Scientist: How does a small helical binder grip a surface crowded with arginine and lysine, where long, charged side chains surround a little nonpolar ground? The target is a bacterial inorganic diphosphatase: MIAMPKPPPLHRLALRDADGAIRVVIEAIQGSRNKLKYDPELALMELHVVLPLGVSFPYDFGFIPSTLGEDGDPLDALVLMDESVPPGVVVPCRLVGVIEAEQKTKKGKTKRNDRFLLVASSSHRFRHCKDLVDIATDVIEEVERFFEFYNKQKGVEFRAIGRHGRQRAEALLRAGERKAR

The starting design is a 68-residue minibinder: GEAEEEFEEEVEEIVEDFEELLAEIIKDAEDAGDFDDDDRKKFVENLAQLVAVLIEELVRAYEEAAEQ

Co-folded model of the target and the binder:
Amino acid sequence: MIAMPKPPPLHRLALRDADGAIRVVIEAIQGSRNKLKYDPELALMELHVVLPLGVSFPYDFGFIPSTLGEDGDPLDALVLMDESVPPGVVVPCRLVGVIEAEQKTKKGKTKRNDRFLLVASSSHRFRHCKDLVDIATDVIEEVERFFEFYNKQKGVEFRAIGRHGRQRAEALLRAGERKAR
Amino acid sequence: GEAEEEFEEEVEEIVEDFEELLAEIIKDAEDAGDFDDDDRKKFVENLAQLVAVLIEELVRAYEEAAEQ
């Protein structure tokens, strides 16, 4: 009789699968007003924020497990995919870039709040995207403007400070992975 | 002491990550059959970005150690 190991909680999943794809856990889906957040103690997605009427997430967002950002949460990810999946689903992805950003509270504390850009490995629509140049500028601008608005409603200033391709994104991702160890 | 050992270990990891990513862009350059000016420019840009992150992480690690 072999005891089966317990699955790790979602935020402690290995960052990469056996094929080397980066895992993203989905928390917010395109077109939804609901922001969910994984609660490690509950082992469930919990409703965290409801966006104002008329405002919705422009794309699918989640987090990269086994990483740590300056805000104490796992690193944030935008995933380009053909159709949204339910929150809590793990999507294997390819890294294509990063939107580097800072957030600042009213008390003047500045923290990094980057958004990693990924493509679902199984995507047909985005199968040819390999790097930032392959992503339409309008997508990046929409994401930047959305988070500026989203954070402003919470009294937090969000400022995009750079847009970079896959190589810098990979280096920053590894930095987040080191912090989580 | 313990803080110094932790700093040294973190520096080693930072450098290892840099070395691995550098090896990847070198391999990509070697695999390019016709290494034209655009390939060279892309390589230099990628290298500059890897060096920038290396420096950023070394500075962060040093600052954290100095606070201990």
């Amino acid at each position: 009789m072999i005891a089966m190991p317990k699955p790790p909680p979602l935020h402690r999943l290995a960052l990469r699968d056996a094929d080397g794809a980066i895992r993203v856990v989905i928390e917010a889906i395109q077109g939804s007003r609901n922001k969910l957040k994984y609660d490690p103690e509950l082992a469930l997605m919990e409703l965290h924020v409801v966006l104002p009427l008329g405002v919705s997430f422009p794309y699918d967002f989640g987090f990269i497990p086994s990483t740590l950002g300056e805000d104490g949460d796992p690193l944030d990810a935008l995933v380009l995919m053909d159709e949204s999946v339910p929150p809590g689903v793990v999507v294997p992805c390819r890294l294509v870039g990063v939107i580097e950003a800072e957030q600042k509270t009213k008390k003047g504390k500045t923290k990094r709040n980057d958004r990693f850009l990924l493509v679902a490995s199984s995507s047909h629509r985005f199968r040819h995207c390999k790097d930032l140049v392959d992503i339409a500028t309008d997508v990046i601008e929409e994401v930047e403007r959305f988070f500026e608005f989203y954070n402003k409603q919470k009294g937090v200033e969000f400022r995009a400070i750079g847009r970079h391709g896959r190589q810098r994104a990979e280096a920053l991702l590894r930095a987040g992975e080191r912090k989580a160890r | 002491g313990e803080a110094e050992e932790e700093f040294e270990e973190e520096v080693e990891e930072i450098v290892e990550d840099f070395e691995e990513l550098l090896a990847e862009i070198i391999k990509d350059a070697e695999d390019a059959g016709d290494f034209d000016d655009d390939d060279r420019k892309k390589f230099v840009e990628n290298l500059a970005q890897l060096v920038a992150v290396l420096i950023e992480e070394l500075v962060r690690a040093y600052e954290e150690a100095a606070e201990q």

Colleague: Two binder helices lie against the target's helical stretch from R166 to K179. The structures and binding outcomes are all predictions, with no measured affinities behind them.

Scientist: Binder L21 rests on target E170, A171 and R174, while E24 forms a salt bridge with R174. How does the L21I, E24D variant bind compared with the start?

Colleague: It is predicted to bind more tightly and becomes the running best. I21 adds target Q167 to its packing, while the shorter D24 switches to R166 and hydrogen-bonds to Q167. Binder D28 and N46 also hydrogen-bond to Q167, though E56 loses its bridge to R168. A better fit around Q167 may explain the gain.

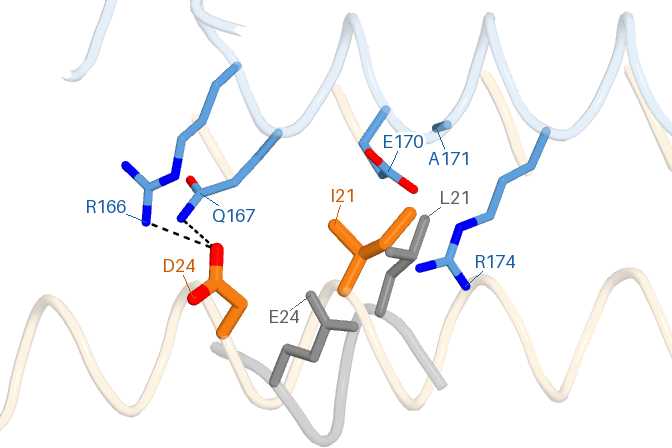
L21I and E24D beside target R166, Q167, E170, A171 and R174, with old side chains gray, new ones orange and target residues blue. Only one of the repeated predictions is pictured each time, with dashes for its possible hydrogen bonds; the discussion ignores those that don't recur across predictions.

Scientist: Binder E20 pairs with target R174, I25 packs against Q167, D28 binds R166 and Q167, and A52 grazes R168. Would E20N, I25A, D28L and A52R strengthen binding?

Colleague: No, predicted binding weakens sharply, and no reliable pose emerges. Removing acids and adding an arginine probably suits this positive surface poorly.

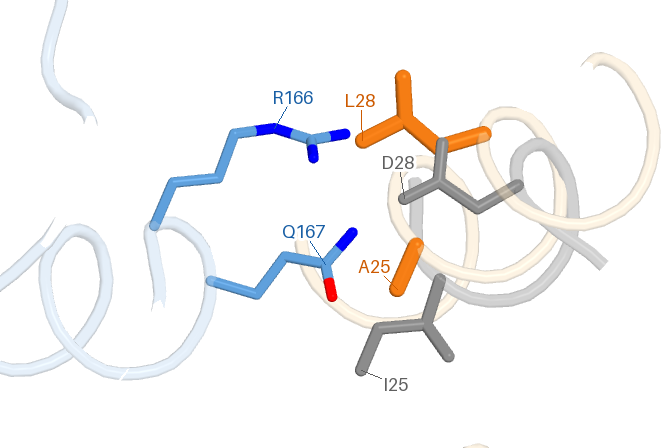
D28L and I25A overlaid on the earlier pose, near target R166 and Q167.

Scientist: Binder V53 sits against target R168, A171 and L172, with A52 just brushing R168. Are A52S and V53E likely to strengthen binding?

Colleague: No, they probably weaken it greatly, leaving the placement uncertain. Even on a positive target, glutamate may be costly where it has to shed water against alanine and leucine.

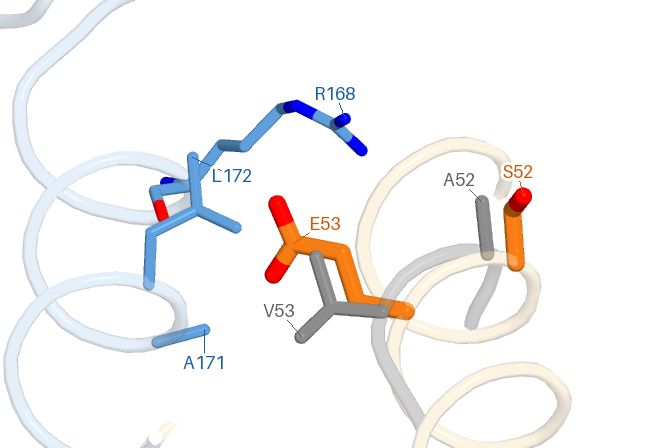
V53E and A52S overlaid on the earlier pose, near target R168, A171 and L172.

Scientist: Binder Q49 packs and hydrogen-bonds with target H164 and R168. E57 lies on A175 and pairs with R178. Do Q49G and E57D help or hurt?

Colleague: They help in the prediction, giving a new running best. G49 retains only the backbone hydrogen bond to R168, and D57 keeps the R178 bridge but leaves A175. Lost contacts don't explain a gain, though glycine might allow a closer approach.

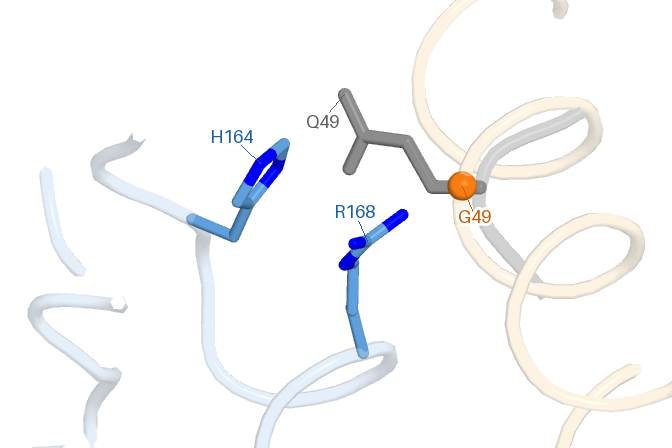
Q49G beside target H164 and R168.

Scientist: Binder V15 has no steady target contact, N46 hydrogen-bonds to target Q167, A52 skims R168, and D57 pairs with R178. How do V15L, N46D, A52E and D57E compare with the running best?

Colleague: This variant probably outperforms it and is carried forward. E52 gains a salt bridge to R168, and the restored E57 packs against A175 and R178 while keeping its bridge. D46 rests on Q167, L15 stays off the target, and binder K42 now pairs with target D131. Better charge matching is plausible, but no single mutation can take the credit.

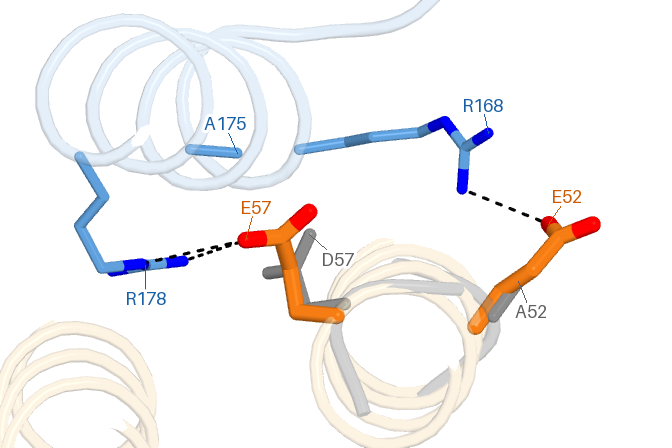
D57E and A52E beside target R168, A175 and R178.

Scientist: Binder I14 leans on target R178, and D24 by now only grazes Q167. How does the I14T, D24F variant bind?

Colleague: Much more weakly than the running best, according to the prediction. T14 still touches R178 and adds a hydrogen bond, but F24 merely brushes Q167 and R174, and binder R60 sits against the like-charged K179. The new bond may not repay the loss of an acid and of isoleucine's nonpolar surface.

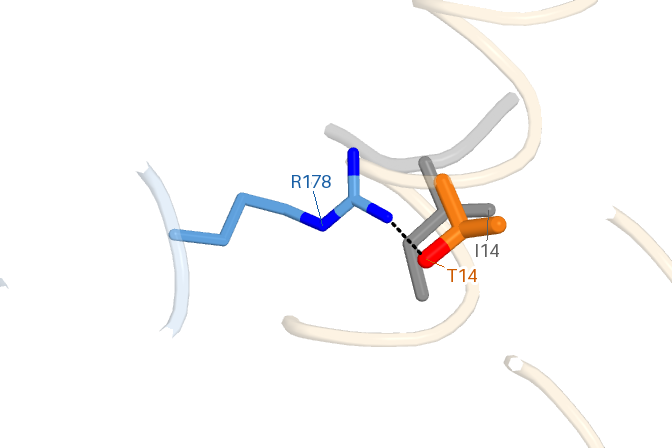
I14T beside target R178.

Scientist: Binder E13 pairs with target R181, and D17 with R174 and R178. D46 rests on Q167, while R60 lies near the like-charged R178. Would E13Y, D17Y, D46N and R60Y strengthen binding?

Colleague: No, it is expected to weaken greatly. Y13 packs against R178 and R181, Y17 against R174, and Y60 against K179, while N46 hydrogen-bonds to Q167. Binder E10 and E57 find new bridges, but those at 13, 17 and 42 vanish, as does I21's contact with R174. Aromatic packing seems a poor substitute for the original charge pairs.

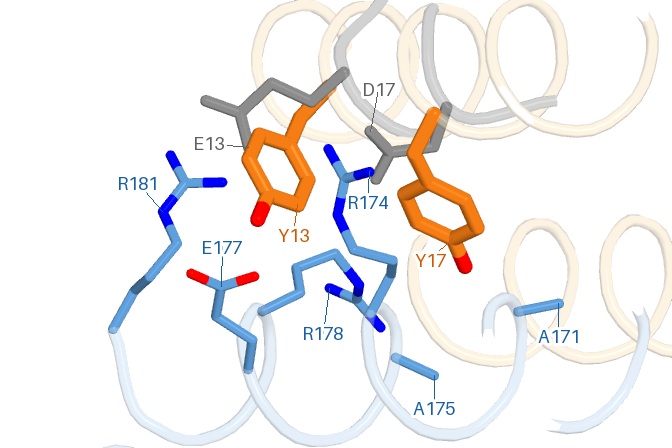
D17Y and E13Y beside target R174, R178 and R181.

Scientist: Binder D46 touches target Q167, and E52 pairs with R168. Are D46T and E52R likely to strengthen binding?

Colleague: No, they probably weaken it severely, and the pose becomes unreliable. Reversing the charge at 52 would turn attraction to R168 into repulsion, although the loss of D46 could matter too.

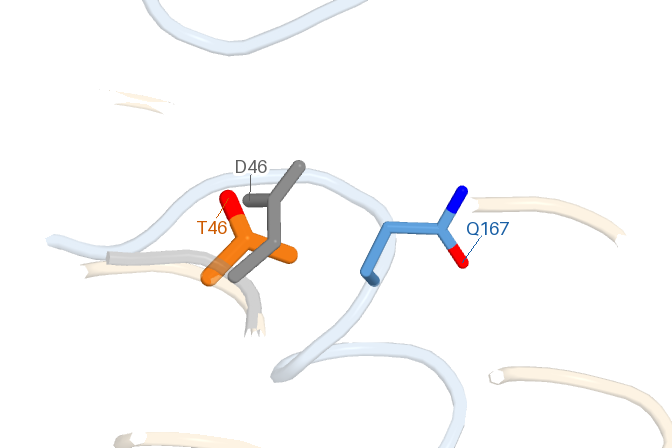
D46T overlaid on the earlier pose, near target Q167.

Scientist: Binder D24 is in slight contact with target Q167, and E56 has no steady partner. Do D24S and E56T help or hurt?

Colleague: Neither, in the prediction, so the running best stays. S24 hydrogen-bonds to Q167, and T56 remains unengaged. Acids without a charged partner appear replaceable, at least by small polar residues.

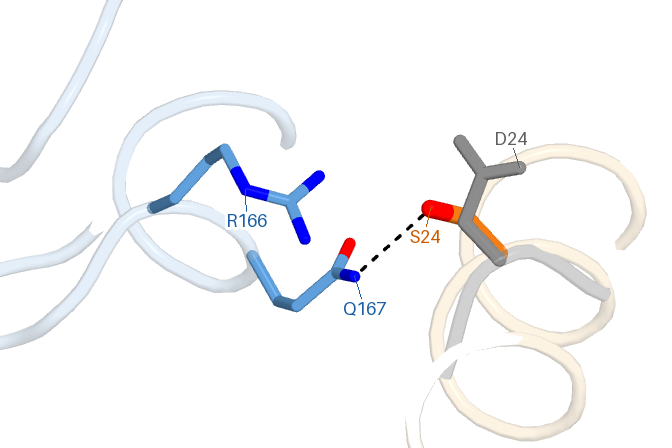
D24S beside target R166 and Q167.

Scientist: Binder E13 and E20 pair with target R181 and R174. G49 makes its backbone bond to R168, and V53 covers R168, A171 and L172. How do E13K, E20V, G49Y and V53Q compare with the running best?

Colleague: They probably fall far short, with no dependable pose. Lost salt bridges, a bulky ring at 49 and a polar amide on the nonpolar patch could each contribute.

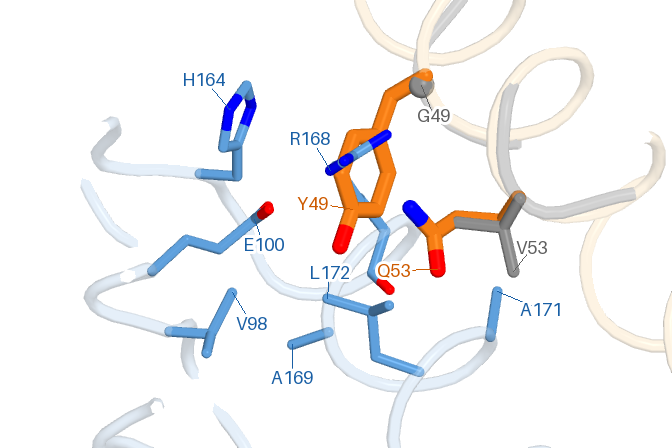
V53Q and G49Y overlaid on the earlier pose, near target H164, R168, A171 and L172.

Scientist: Binder G49 and E52 both engage target R168, through backbone and side chain respectively. How does the G49K, E52L variant bind?

Colleague: It is predicted to bind far more weakly, and its position is unresolved. Leucine cannot make the salt bridge, and lysine would bring positive charge close to R168.

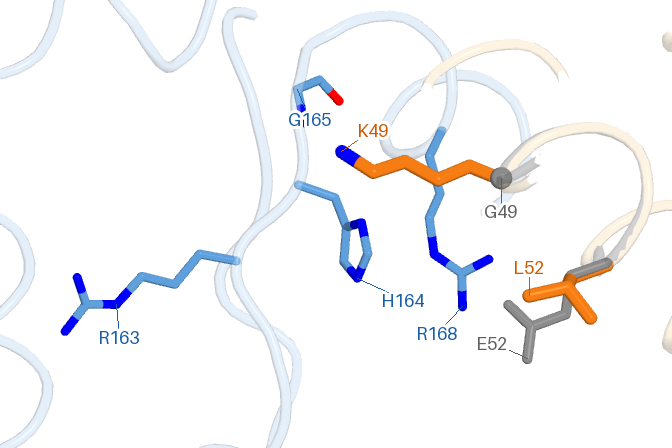
G49K and E52L overlaid on the earlier pose, near target R163, H164, G165 and R168.

Scientist: Binder R60 sits near target R178, and G49 bonds to R168. Would G49L and R60D strengthen binding?

Colleague: No, computed binding drops steeply, without a trustworthy pose. Aspartate at 60 should relieve repulsion, so I suspect leucine at 49. Glutamine fits there in earlier designs, but it can hydrogen-bond, so bulk alone may not be the explanation.

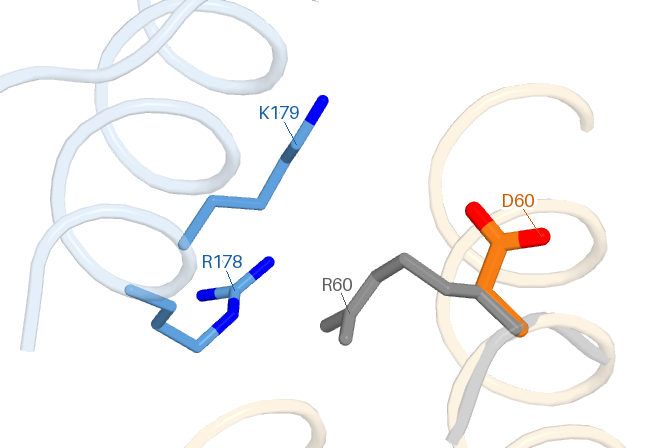
R60D overlaid on the earlier pose, near target R178 and K179.

Scientist: Binder I14 packs against target R178, I21 against Q167, E170, A171 and R174, I25 against Q167, and V53 against R168, A171 and L172. Are I14Y, I21Y, I25Q and V53F likely to strengthen binding?

Colleague: No, they probably weaken it greatly, and no clear pose is found. Aromatic rings may overfill the space that compact aliphatic side chains occupy between the helices and the target.

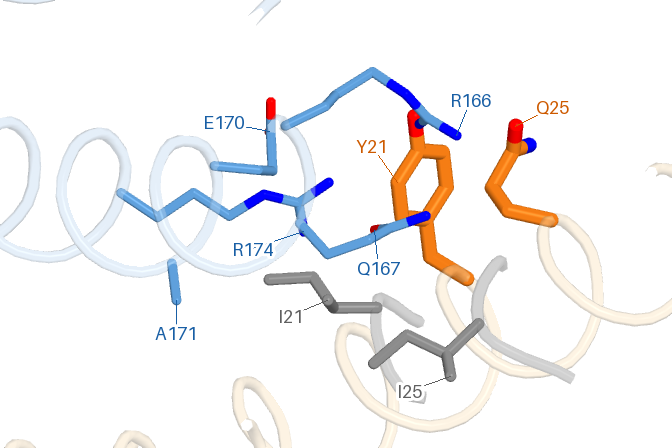
I21Y and I25Q overlaid on the earlier pose, near target Q167, E170, A171 and R174.

Scientist: Binder E13 pairs with target R181, I21 spans Q167, E170, A171 and R174, I25 touches Q167, and L50 grazes A171. Do E13A, I21V, I25Y and L50V help or hurt?

Colleague: They hurt badly in the prediction. A13 loses the bridge, and V21 retains only R174. Y25 and V50 pack against Q167, while binder D46 ends up near the like-charged target D131. Thinner central packing and poorer charge matching are likely causes.

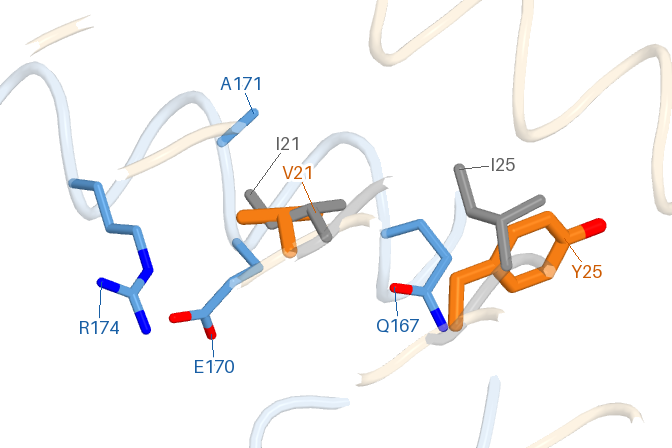
I21V and I25Y beside target Q167, E170, A171 and R174.

Scientist: Binder I25 rests on target Q167, and E52 bridges to R168. How do I25R and E52N compare with the running best?

Colleague: They probably underperform it by a wide margin, with the pose in doubt. Arginine would add positive charge near R166 and R168 just as asparagine removes a countercharge.

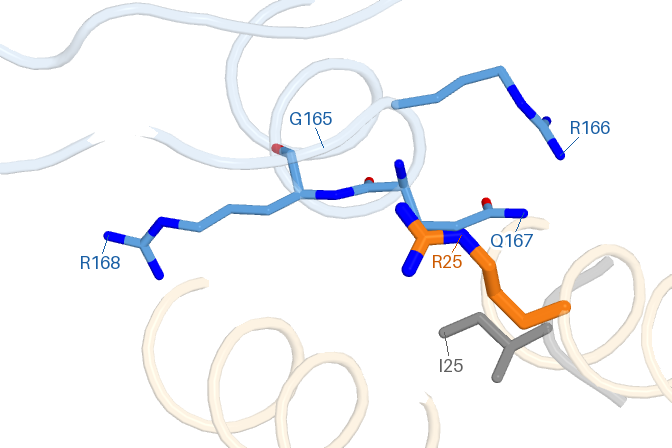
I25R overlaid on the earlier pose, near target R166, Q167 and R168.

Scientist: Binder E16, E19, A32 and E63 have no steady target contacts. How does the E16Q, E19A, A32V, E63D variant bind?

Colleague: About as well as the running best, by prediction, and it is not kept. The replacements also stay off the target. Losing these acids costs little, suggesting that placement matters more than total charge.

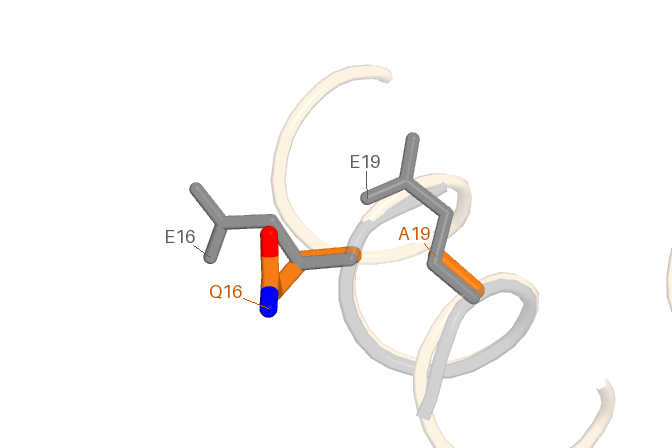
E16Q and E19A, with no target residue close enough to draw.

Scientist: Binder L50 brushes target A171, while E57 packs against A175 and R178 and pairs with the latter. Would L50F and E57L strengthen binding?

Colleague: No, it is expected to weaken markedly, with no secure pose. Aspartate and glutamate at 57 both bridge to R178, which leucine cannot do. Phenylalanine may also crowd the interface.

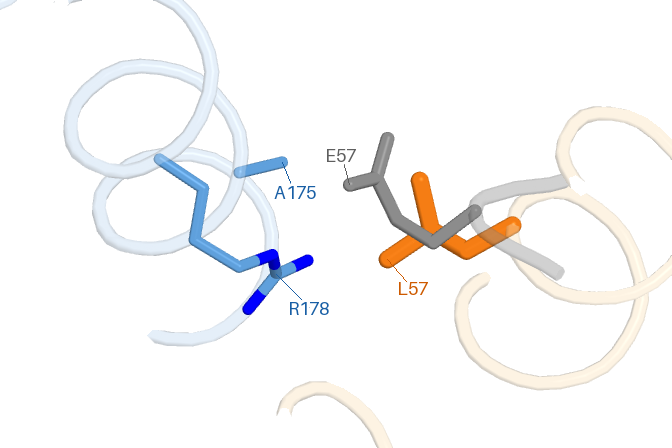
E57L beside target A175 and R178.

Scientist: Binder I21 covers target Q167, E170, A171 and R174, and D46 touches Q167. Are I21V and D46R likely to strengthen binding?

Colleague: No, they probably weaken it greatly, and the placement is uncertain. Valine offers less packing surface, and arginine at 46 may be repelled by the target's nearby arginines.

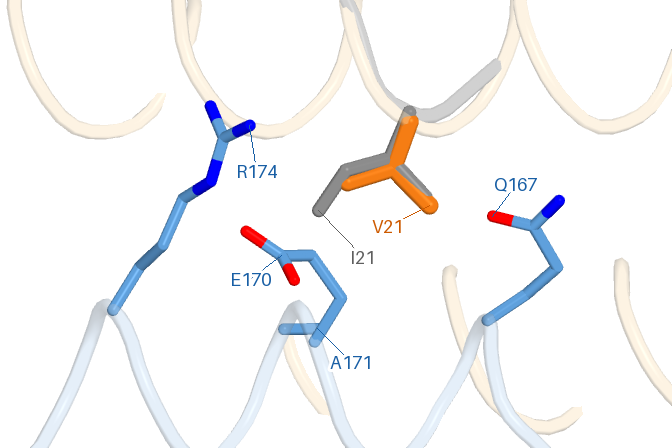
I21V overlaid on the earlier pose, near target Q167, E170, A171 and R174.

Scientist: Which design is best overall?

Colleague: The one carrying V15L, L21I, E24D, N46D, Q49G and A52E, with E57 restored. It has a confidently modelled interface and is predicted to bind far better than the start: GEAEEEFEEEVEEILEDFEEILADIIKDAEDAGDFDDDDRKKFVEDLAGLVEVLIEELVRAYEEAAEQ

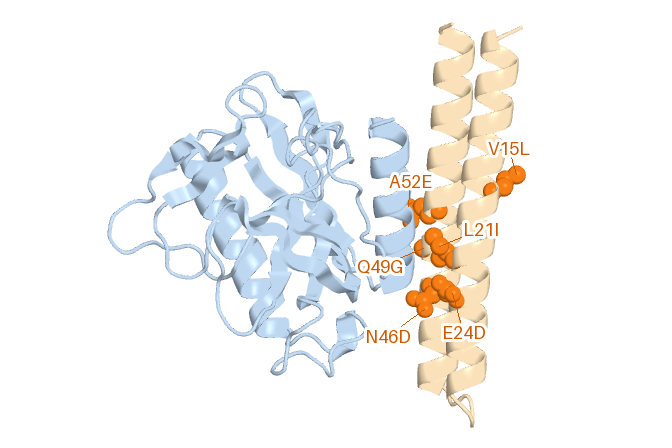
The final complex, with the target pale blue, the binder pale orange and side chains that differ from the start as orange spheres.

Scientist: What does this target want from a binder?

Colleague: The predictions favor a compact nonpolar center ringed by well-placed acids. Binder I21 and V53 cover the area around target A171, with I25 against Q167 and I14 against R178. Around them, binder E13 pairs with R181, D17 with R174 and R178, E20 with R174, D28 with R166, E52 with R168, and E57 with R178. Binder K42 meets target D131, D46 rests on Q167, and glycine at 49 keeps a backbone bond to R168.

The predictions disfavor polar or aromatic replacements in the center, shrinking I21, putting tyrosine, lysine or leucine at 49, and neutralizing or reversing paired acids. Unpaired positions tolerate modest changes. Because the mutations come in groups, these patterns are firmer than the verdict on any single residue.